Editing a minibinder against a bacterial RNA 2',3'-cyclic phosphodiesterase

The target is a bacterial RNA 2',3'-cyclic phosphodiesterase.

Target sequence: MPRLFTGIEVPPEVGLALSLKRGGLFGARWIDTENYHITLRFIGDVDHHVASEVTDMLDRLADSEAFTIKLDHLGSFGGNTPRALFAGCSSNAALLRLQAAQERVLQRCGLAPEGRKFVPHVALARLRGVSAEEVARFIAFSGRFEPLEFKVGRFVLFSSRDSVGGGPYLVEQSYPLAA

Starting binder: GEDEEDEELFQIAEQLALSGEFENVDDIIEYLKAILEERIVEDDEDGEDYIEELFAFDQMGTRILEIMAEKGKITEEEYEEYEDKLFDEFMNQI

Predicted complex (target, then binder):
Amino acid sequence: MPRLFTGIEVPPEVGLALSLKRGGLFGARWIDTENYHITLRFIGDVDHHVASEVTDMLDRLADSEAFTIKLDHLGSFGGNTPRALFAGCSSNAALLRLQAAQERVLQRCGLAPEGRKFVPHVALARLRGVSAEEVARFIAFSGRFEPLEFKVGRFVLFSSRDSVGGGPYLVEQSYPLAA
Amino acid sequence: GEDEEDEELFQIAEQLALSGEFENVDDIIEYLKAILEERIVEDDEDGEDYIEELFAFDQMGTRILEIMAEKGKITEEEYEEYEDKLFDEFMNQI
């Protein structure tokens, strides 16, 4: 069964800039820059019929409004036992509208409503055996996070079937946004 | 509060690992996913609670694997493979 999610690719120049944050954090397994992305909606394991319907129904969102994403901070997920380091997105109404539209379309494909709050981010590293204090120091030592901006000209349907912890992800279909 | 909930989760994980209920990481993942799905339906639709639950169950799964390795039920190589699969299972959802 394919394992699917929708997302936004990170341009190579932004991926390179993010990769310069690597190092100095013991226990981090850094995600390869070609696998950096922003997840819009996790779909999960679906049979071939549902996957085909999802692919076709997402086409209704082609030519949606294009927008610019700004990555403006570092953070971590996992609370007292950190599991991931990420670059976070600043508030973006167009991004939120696109995600909400995808949620509606995917529910029409029979998917259960997404219960989680949308927290747009780019995962940078898997964390294992790293204390919350070490992560906080790493983020603080990075000092002023210089914002990174990029224009989003498409969203994609990814497959994570062959992923071994942070990639690789295959682009199954792409959907252009309006300029 | 949260310290007491964490302690209860780890106690349950220890009992499950010791009972021999799990043969491999897929058994662990199926168990954790079933609990997660039931809790999401009961609590509410706040996405912040869901992310916290994902990491709580990742911690629980990791503890199960640690106990299985300590008891010699899985090798160190199996532990690393299973831990990577557990991480993938929960991290693909954030």
């Amino acid at each position: 069964m394919p394992r699917l999610f929708t997302g936004i690719e990170v341009p190579p120049e932004v991926g390179l800039a993010l990769s310069l944050k690597r190092g100095g954090l013991f226990g981090a397994r850094w995600i390869d820059t070609e696998n950096y992305h922003i997840t819009l909606r996790f779909i999960g394991d679906v049979d071939h019929h549902v996957a085909s319907e999802v692919t076709d129904m997402l086409d209704r969102l082609a030519d949606s409004e294009a927008f610019t994403i700004k990555l403006d901070h570092l953070g971590s997920f996992g609370g007292n036992t950190p599991r991931a380091l990420f670059a976070g997105c600043s508030s973006n109404a167009a991004l939120l509208r696109l995600q909400a539209a995808q949620e509606r379309v995917l529910q029409r494909c029979g998917l259960a409503p997404e219960g989680r709050k949308f927290v747009p981010h780019v995962a940078l590293a898997r964390l294992r055996g790293v204390s919350a204090e070490e992560v906080a120091r790493f983020i603080a030592f990075s000092g002023r996070f210089e914002p990174l901006e990029f224009k989003v000209g498409r969203f994609v349907l990814f497959s994570s079937r062959d992923s071994v912890g942070g990639g690789p992800y295959l682009v199954e279909q792409s959907y252009p946004l309006a300029a | 509060g949260e310290d007491e909930e964490d302690e209860e989760l780890f106690q349950i994980a220890e009992q499950l690992a010791l009972s021999g209920e799990f043969e491999n990481v897929d058994d662990i993942i199926e168990y954790l996913k079933a609990i997660l799905e039931e809790r999401i339906v009961e609590d509410d639709e706040d996405g912040e609670d869901y992310i916290e639950e994902l990491f709580a169950f990742d911690q629980m799964g990791t503890r199960i694997l640690e106990i299985m390795a300590e008891k010699g039920k899985i090798t160190e190589e199996e532990y690393e493979e299973y831990e990577d699969k557990l991480f993938d299972e929960f991290m693909n959802q954030i």

Every structure and outcome described here is computed rather than measured.

Design 1. D58, on the binder's third helix, forms a salt bridge with target R83. Would D58R make a poorer binder than the starting design? Result: yes, a much poorer one is predicted. No reliable pose emerges. The likely cause is charge reversal, which turns attraction to the target's arginine into repulsion. The starting design remains the incumbent, the best so far.

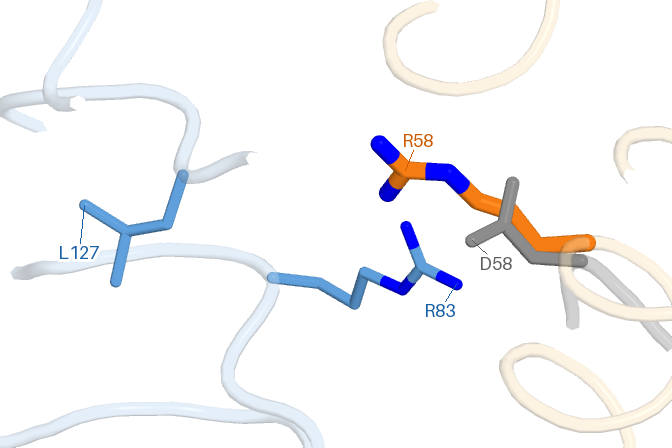
D58R with target R83 and L127, showing the old side chain in gray, the new one in orange and target residues in blue. Only one of the repeated predictions is pictured each time, with dashes for its possible hydrogen bonds; the description keeps to bonds found in a majority of the models.

Design 2. On the binder's fourth helix, F87 rests against target R126 and G165, while D88 touches target S163 and V164 and hydrogen-bonds to the G165 backbone. Is F87D with D88Y better, worse or the same as the incumbent? Result: predicted to be worse. Its placement is uncertain. Lost aromatic packing at 87 or added bulk at 88 could be responsible.

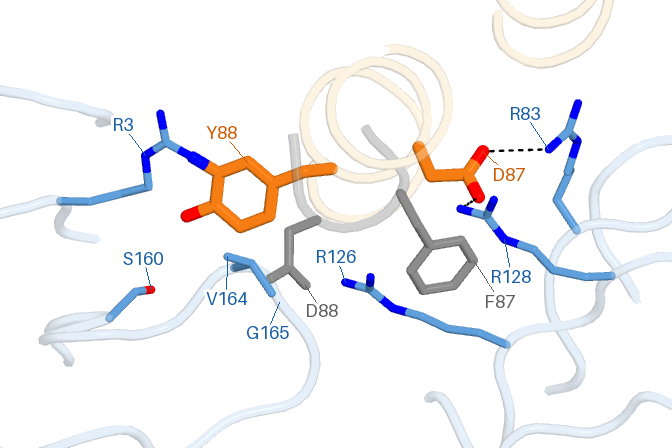
F87D and D88Y amid target R126, S160, V164 and G165.

Design 3. F55L, D58N and I94L come together. The binder's third-helix F55 lies against target F77, G78 and R83, D58 pairs with that arginine, and the terminal I94 touches target F77. Does this design retain, exceed or fall short of the incumbent's binding? Result: it is predicted to fall short. There is no dependable pose to inspect, but neutralizing the acid or reshaping the hydrophobic contacts could each carry a cost.

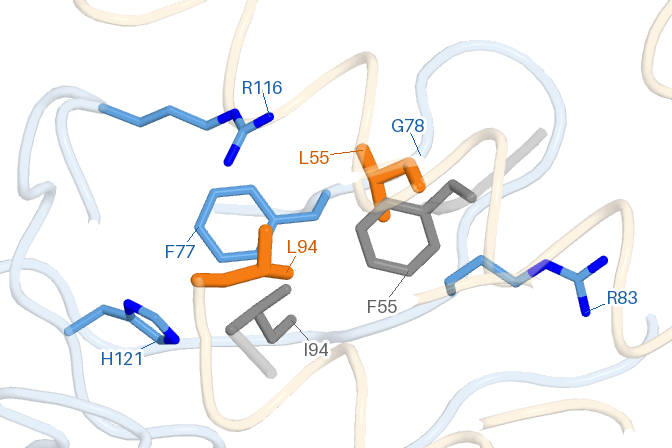
F55L and I94L with target F77, G78, R83 and H121.

Design 4. E89, on the binder's fourth helix, makes a salt bridge with target R3. What is the expected outcome of E89K? Result: probably diminished binding. The new contacts are unresolved, though lysine presumably repels the arginine that glutamate attracts.

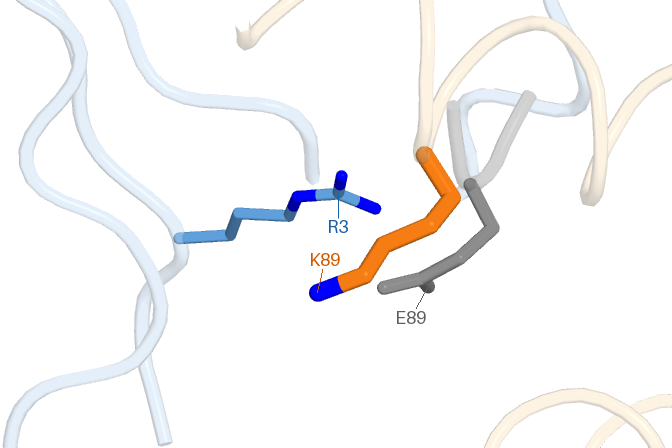
E89K beside target R3.

Design 5. Along the same helix, E83 touches target R128, F87 meets target R126 and G165, and D88 sits against the target's S163 to G165 loop. Do E83Y, F87M and D88R together affect binding? Result: they seem to, as predicted binding weakens sharply. The binder cannot be placed with confidence. Trading two acids for a neutral and a basic residue probably suits this arginine-rich surface poorly.

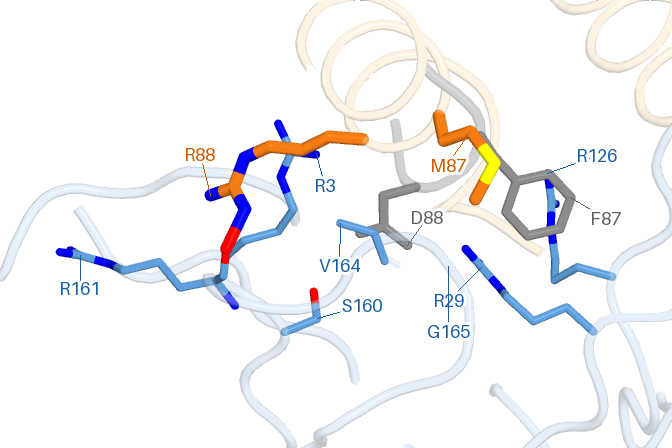
F87M and D88R among target R126, R161, V164 and G165.

Design 6. The binder's fourth-helix D84 forms salt bridges with target R29 and R126, one turn from D88 and its hydrogen bond to target G165. If we introduce D84E and D88K, does binding go down? Result: yes, predicted binding drops steeply. No clear pose is found. Because D84E keeps its charge, the reversal at 88 is the likelier culprit, although neither edit is isolated.

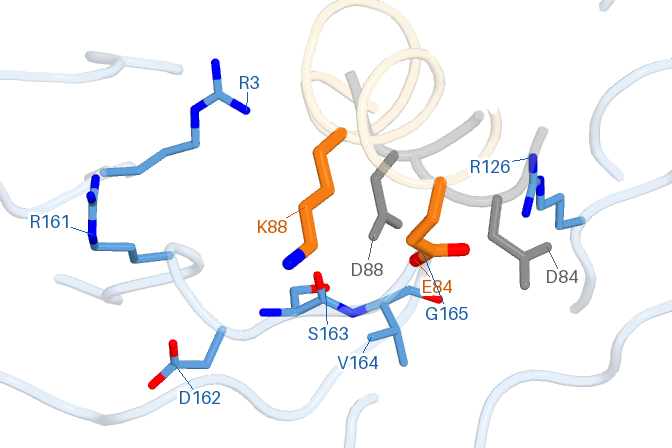
D84E and D88K with target R126 and the loop from R161 to G165.

Design 7. Suppose D88F alone replaces the binder's aspartate beside target S163, V164 and G165. Would this be a poorer binder? Result: yes, the prediction is far poorer. Without a trustworthy pose, we can only infer that a rigid ring fits badly here and fails to repay the lost hydrogen bond.

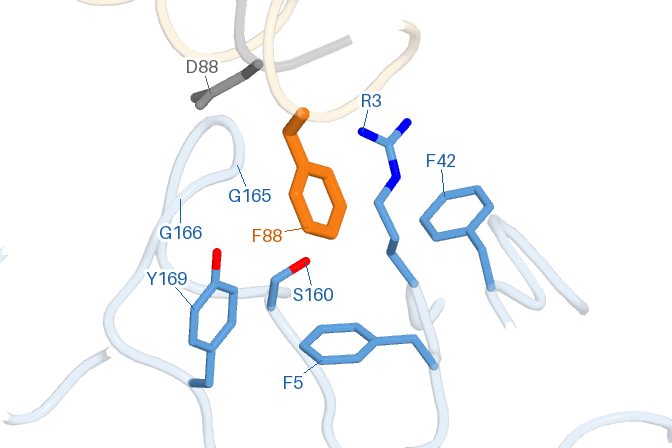
D88F with target F5, S160, G165, G166 and Y169.

Design 8. E30, on the binder's second helix, has no consistent target contact, while D58 pairs with target R83. Is E30S with D58E better, worse or the same as the incumbent? Result: predicted to be better. E58 keeps the salt bridge, S30 still has no regular partner, and binder E83 loses its contact with target R128. These contacts do not explain the gain. Both edits carry forward in the new incumbent.

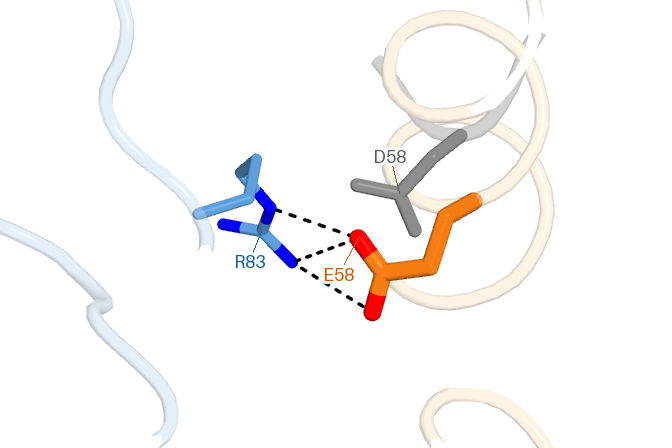
D58E beside target R83.

Design 9. In this incumbent, D88 hydrogen-bonds to target Y169 and the backbone of target G166. Does D88M retain, exceed or fall short of its binding? Result: it is predicted to exceed it by a wide margin. M88 nestles against target I31 and G166, and the pose shifts. Binder I29 now touches target R3, and binder S30 hydrogen-bonds to target R3 and D45, while salt bridges from E58 to target R83 and D84 to target R126 disappear. Flexible methionine may reach hydrophobic surface in a way that the rings tried earlier cannot. D88M is kept.

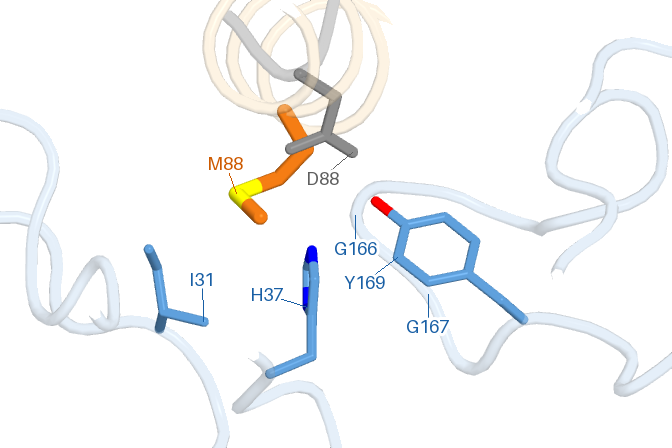
D88M with target I31, H37, G166 and Y169.

Design 10. The binder's second-helix I29 touches target R3. Its fourth-helix K85 lies near that same positive charge, touches target G165 and hydrogen-bonds to the target backbone at R161 and S163. Binder E89 pairs with target R3 and hydrogen-bonds to target S160. What should we expect from I29H, K85M and E89R? Result: greatly diminished binding is predicted. H29 hydrogen-bonds to target R3, M85 keeps only the G165 contact, and binder S30 loses its bonds to target R3 and D45. R89 puts a positive charge against R3, a plausible penalty given E89K. The incumbent stays.

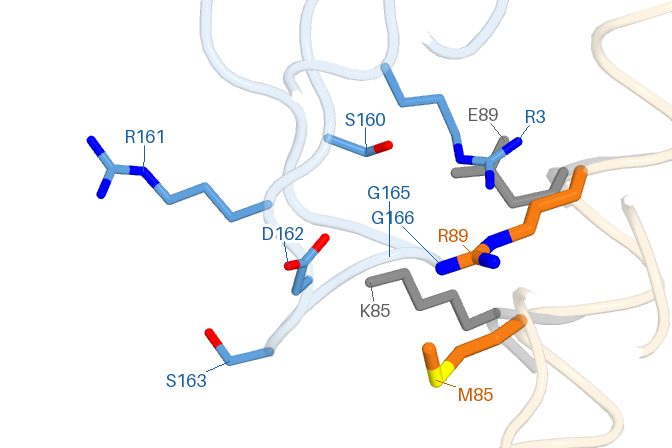
K85M and E89R with target R3, S160, R161, S163 and G165.

Design 11. Binder F87 now sits against target A84, A125 and R126. Does F87Y affect binding? Result: it seems to, with predicted binding much weaker. No convincing pose remains, and the edit is dropped. Tyrosine adds only a hydroxyl, suggesting that this alanine-lined patch lacks room or a polar partner for it.

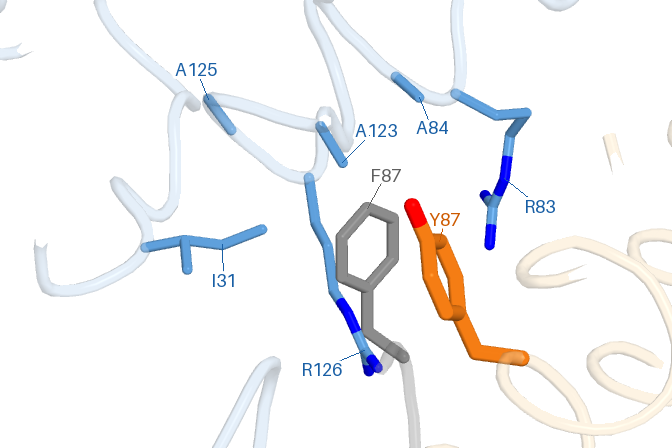
F87Y with target A84, A123, A125 and R126.

Design 12. Binder D84 forms a salt bridge with target R29 and touches target G165. If we introduce D84V, does binding go down? Result: yes, it is predicted to drop. V84 contacts target R126 and G165. Binder E58 swaps target R126 for R83 and R128, while binder I29 and S30 let go of target R3. Short, branched valine may give up R29 without offering enough in return. The incumbent stands.

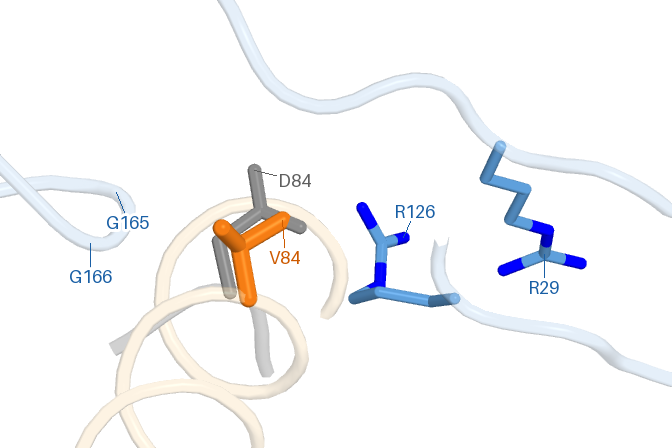
D84V with target R29, R126 and G165.

Design 13. Suppose E2S, Y79I and E83F are present. The binder's first-helix E2 has no regular target contact, its fourth-helix Y79 grazes target R128, and E83 forms salt bridges with target R126 and R128. Would this be a poorer binder? Result: yes, a far poorer one is predicted. Its pose is unreliable, and the edits are discarded. Losing the E83 salt bridges is the most plausible cause, though the other edits may contribute.

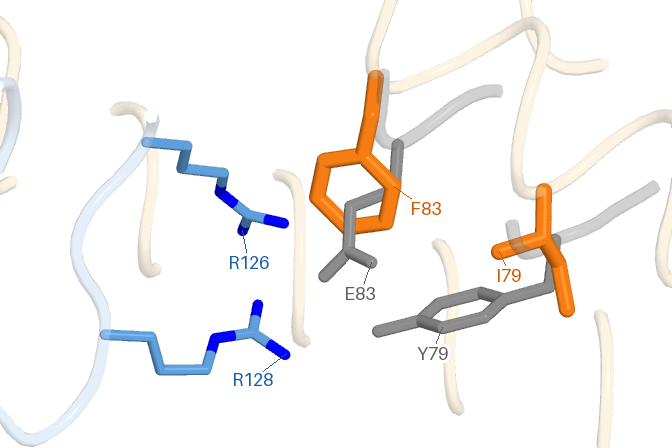
Y79I and E83F, laid onto the earlier design's pose, with target R126 and R128.

Design 14. The binder's second-helix K33 and fourth-helix Q93 both touch target F42, while D84 meets target R29 and G165. Is the combination of K33I, D84M and Q93L better, worse or the same as the incumbent? Result: predicted to be better. I33 and L93 lie against target F42, L93 makes a backbone hydrogen bond to target R116, and M84 rests on target R29. Binder Y79, E80 and M91 gain contacts with target R128, R29 and A123, respectively. Nonpolar residues probably suit the F42 ring, and methionine may reach R29 where valine cannot, but no single edit can take the credit. All three enter the incumbent.

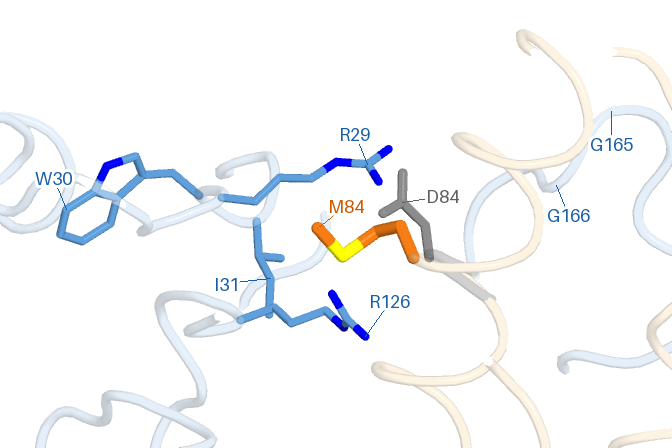
D84M with target R29, W30, I31 and R126.

Design 15. The binder's second-helix E37 brushes target F42, its loop residue I40 has no lasting target contact, and its fourth-helix E81 touches target G165. With E37R, I40V and E81A, does the design retain, exceed or fall short of the incumbent's binding? Result: it is predicted to roughly retain it. R37 leans on target F42 and hydrogen-bonds to the backbone of target I43, but approaches the positive target R41. V40 still lacks a partner, and A81 only skims the target. Gains and losses may cancel, and the edits are not kept.

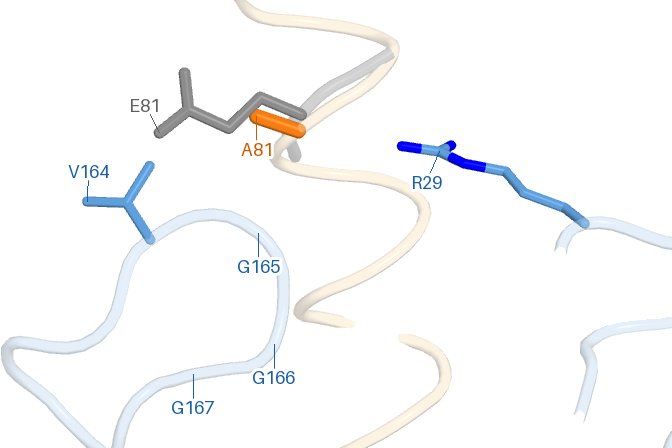
E81A with target R29, V164 and G165.

Design 16. Binder E37 again starts in faint contact with target F42. What is the expected outcome of E37R alone? Result: probably unchanged binding. R37 makes the same contacts with target F42 and I43, perhaps offset by repulsion from target R41. This suggests that I40V and E81A together have little net effect. The incumbent stays.

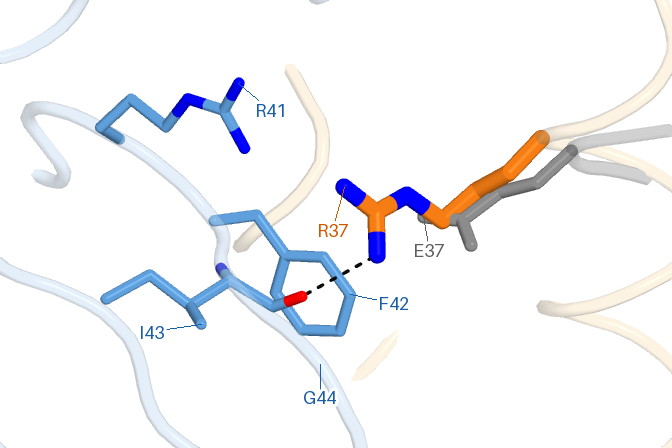
E37R with target R41, F42 and I43.

The best overall is design 14, which carries E30S, K33I, D58E, D84M, D88M and Q93L. It has a confidently modelled interface and is predicted to bind far better than the start.

Final binder: GEDEEDEELFQIAEQLALSGEFENVDDIISYLIAILEERIVEDDEDGEDYIEELFAFEQMGTRILEIMAEKGKITEEEYEEYEMKLFMEFMNLI

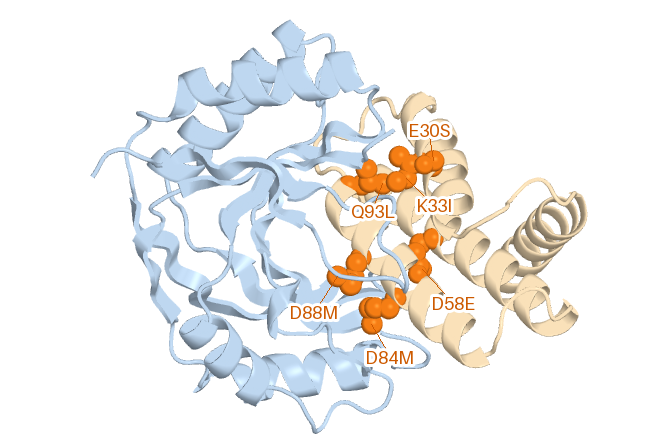
The final complex, with the target in pale blue, the binder in pale orange and side chains that differ from the start as orange spheres.

The predictions favor a binder that meets this target's arginines with acids. In the final model, E58 pairs with target R126, E83 with target R29, R126 and R128, and E89 with target R3. Single edits support this preference at 58 and 89. A small polar serine at 30 adds hydrogen bonds to target R3, D45 and R161.

They also favor hydrophobic side chains of particular shapes: phenylalanine at 87 against target A84 and A125, and flexible methionine at 88 against target I31, N35 and Y169. Binder F55, M91 and I94 gather around target F77. Methionine at 84 on target R29, with isoleucine at 33 and leucine at 93 on target F42, is supported only as a group.

The predictions argue against positive charge at binder positions 58 and 89, and probably at 88. They also disfavor an aromatic ring at 88, tyrosine at 87 and valine at 84, while position 37 tolerates either glutamate or arginine.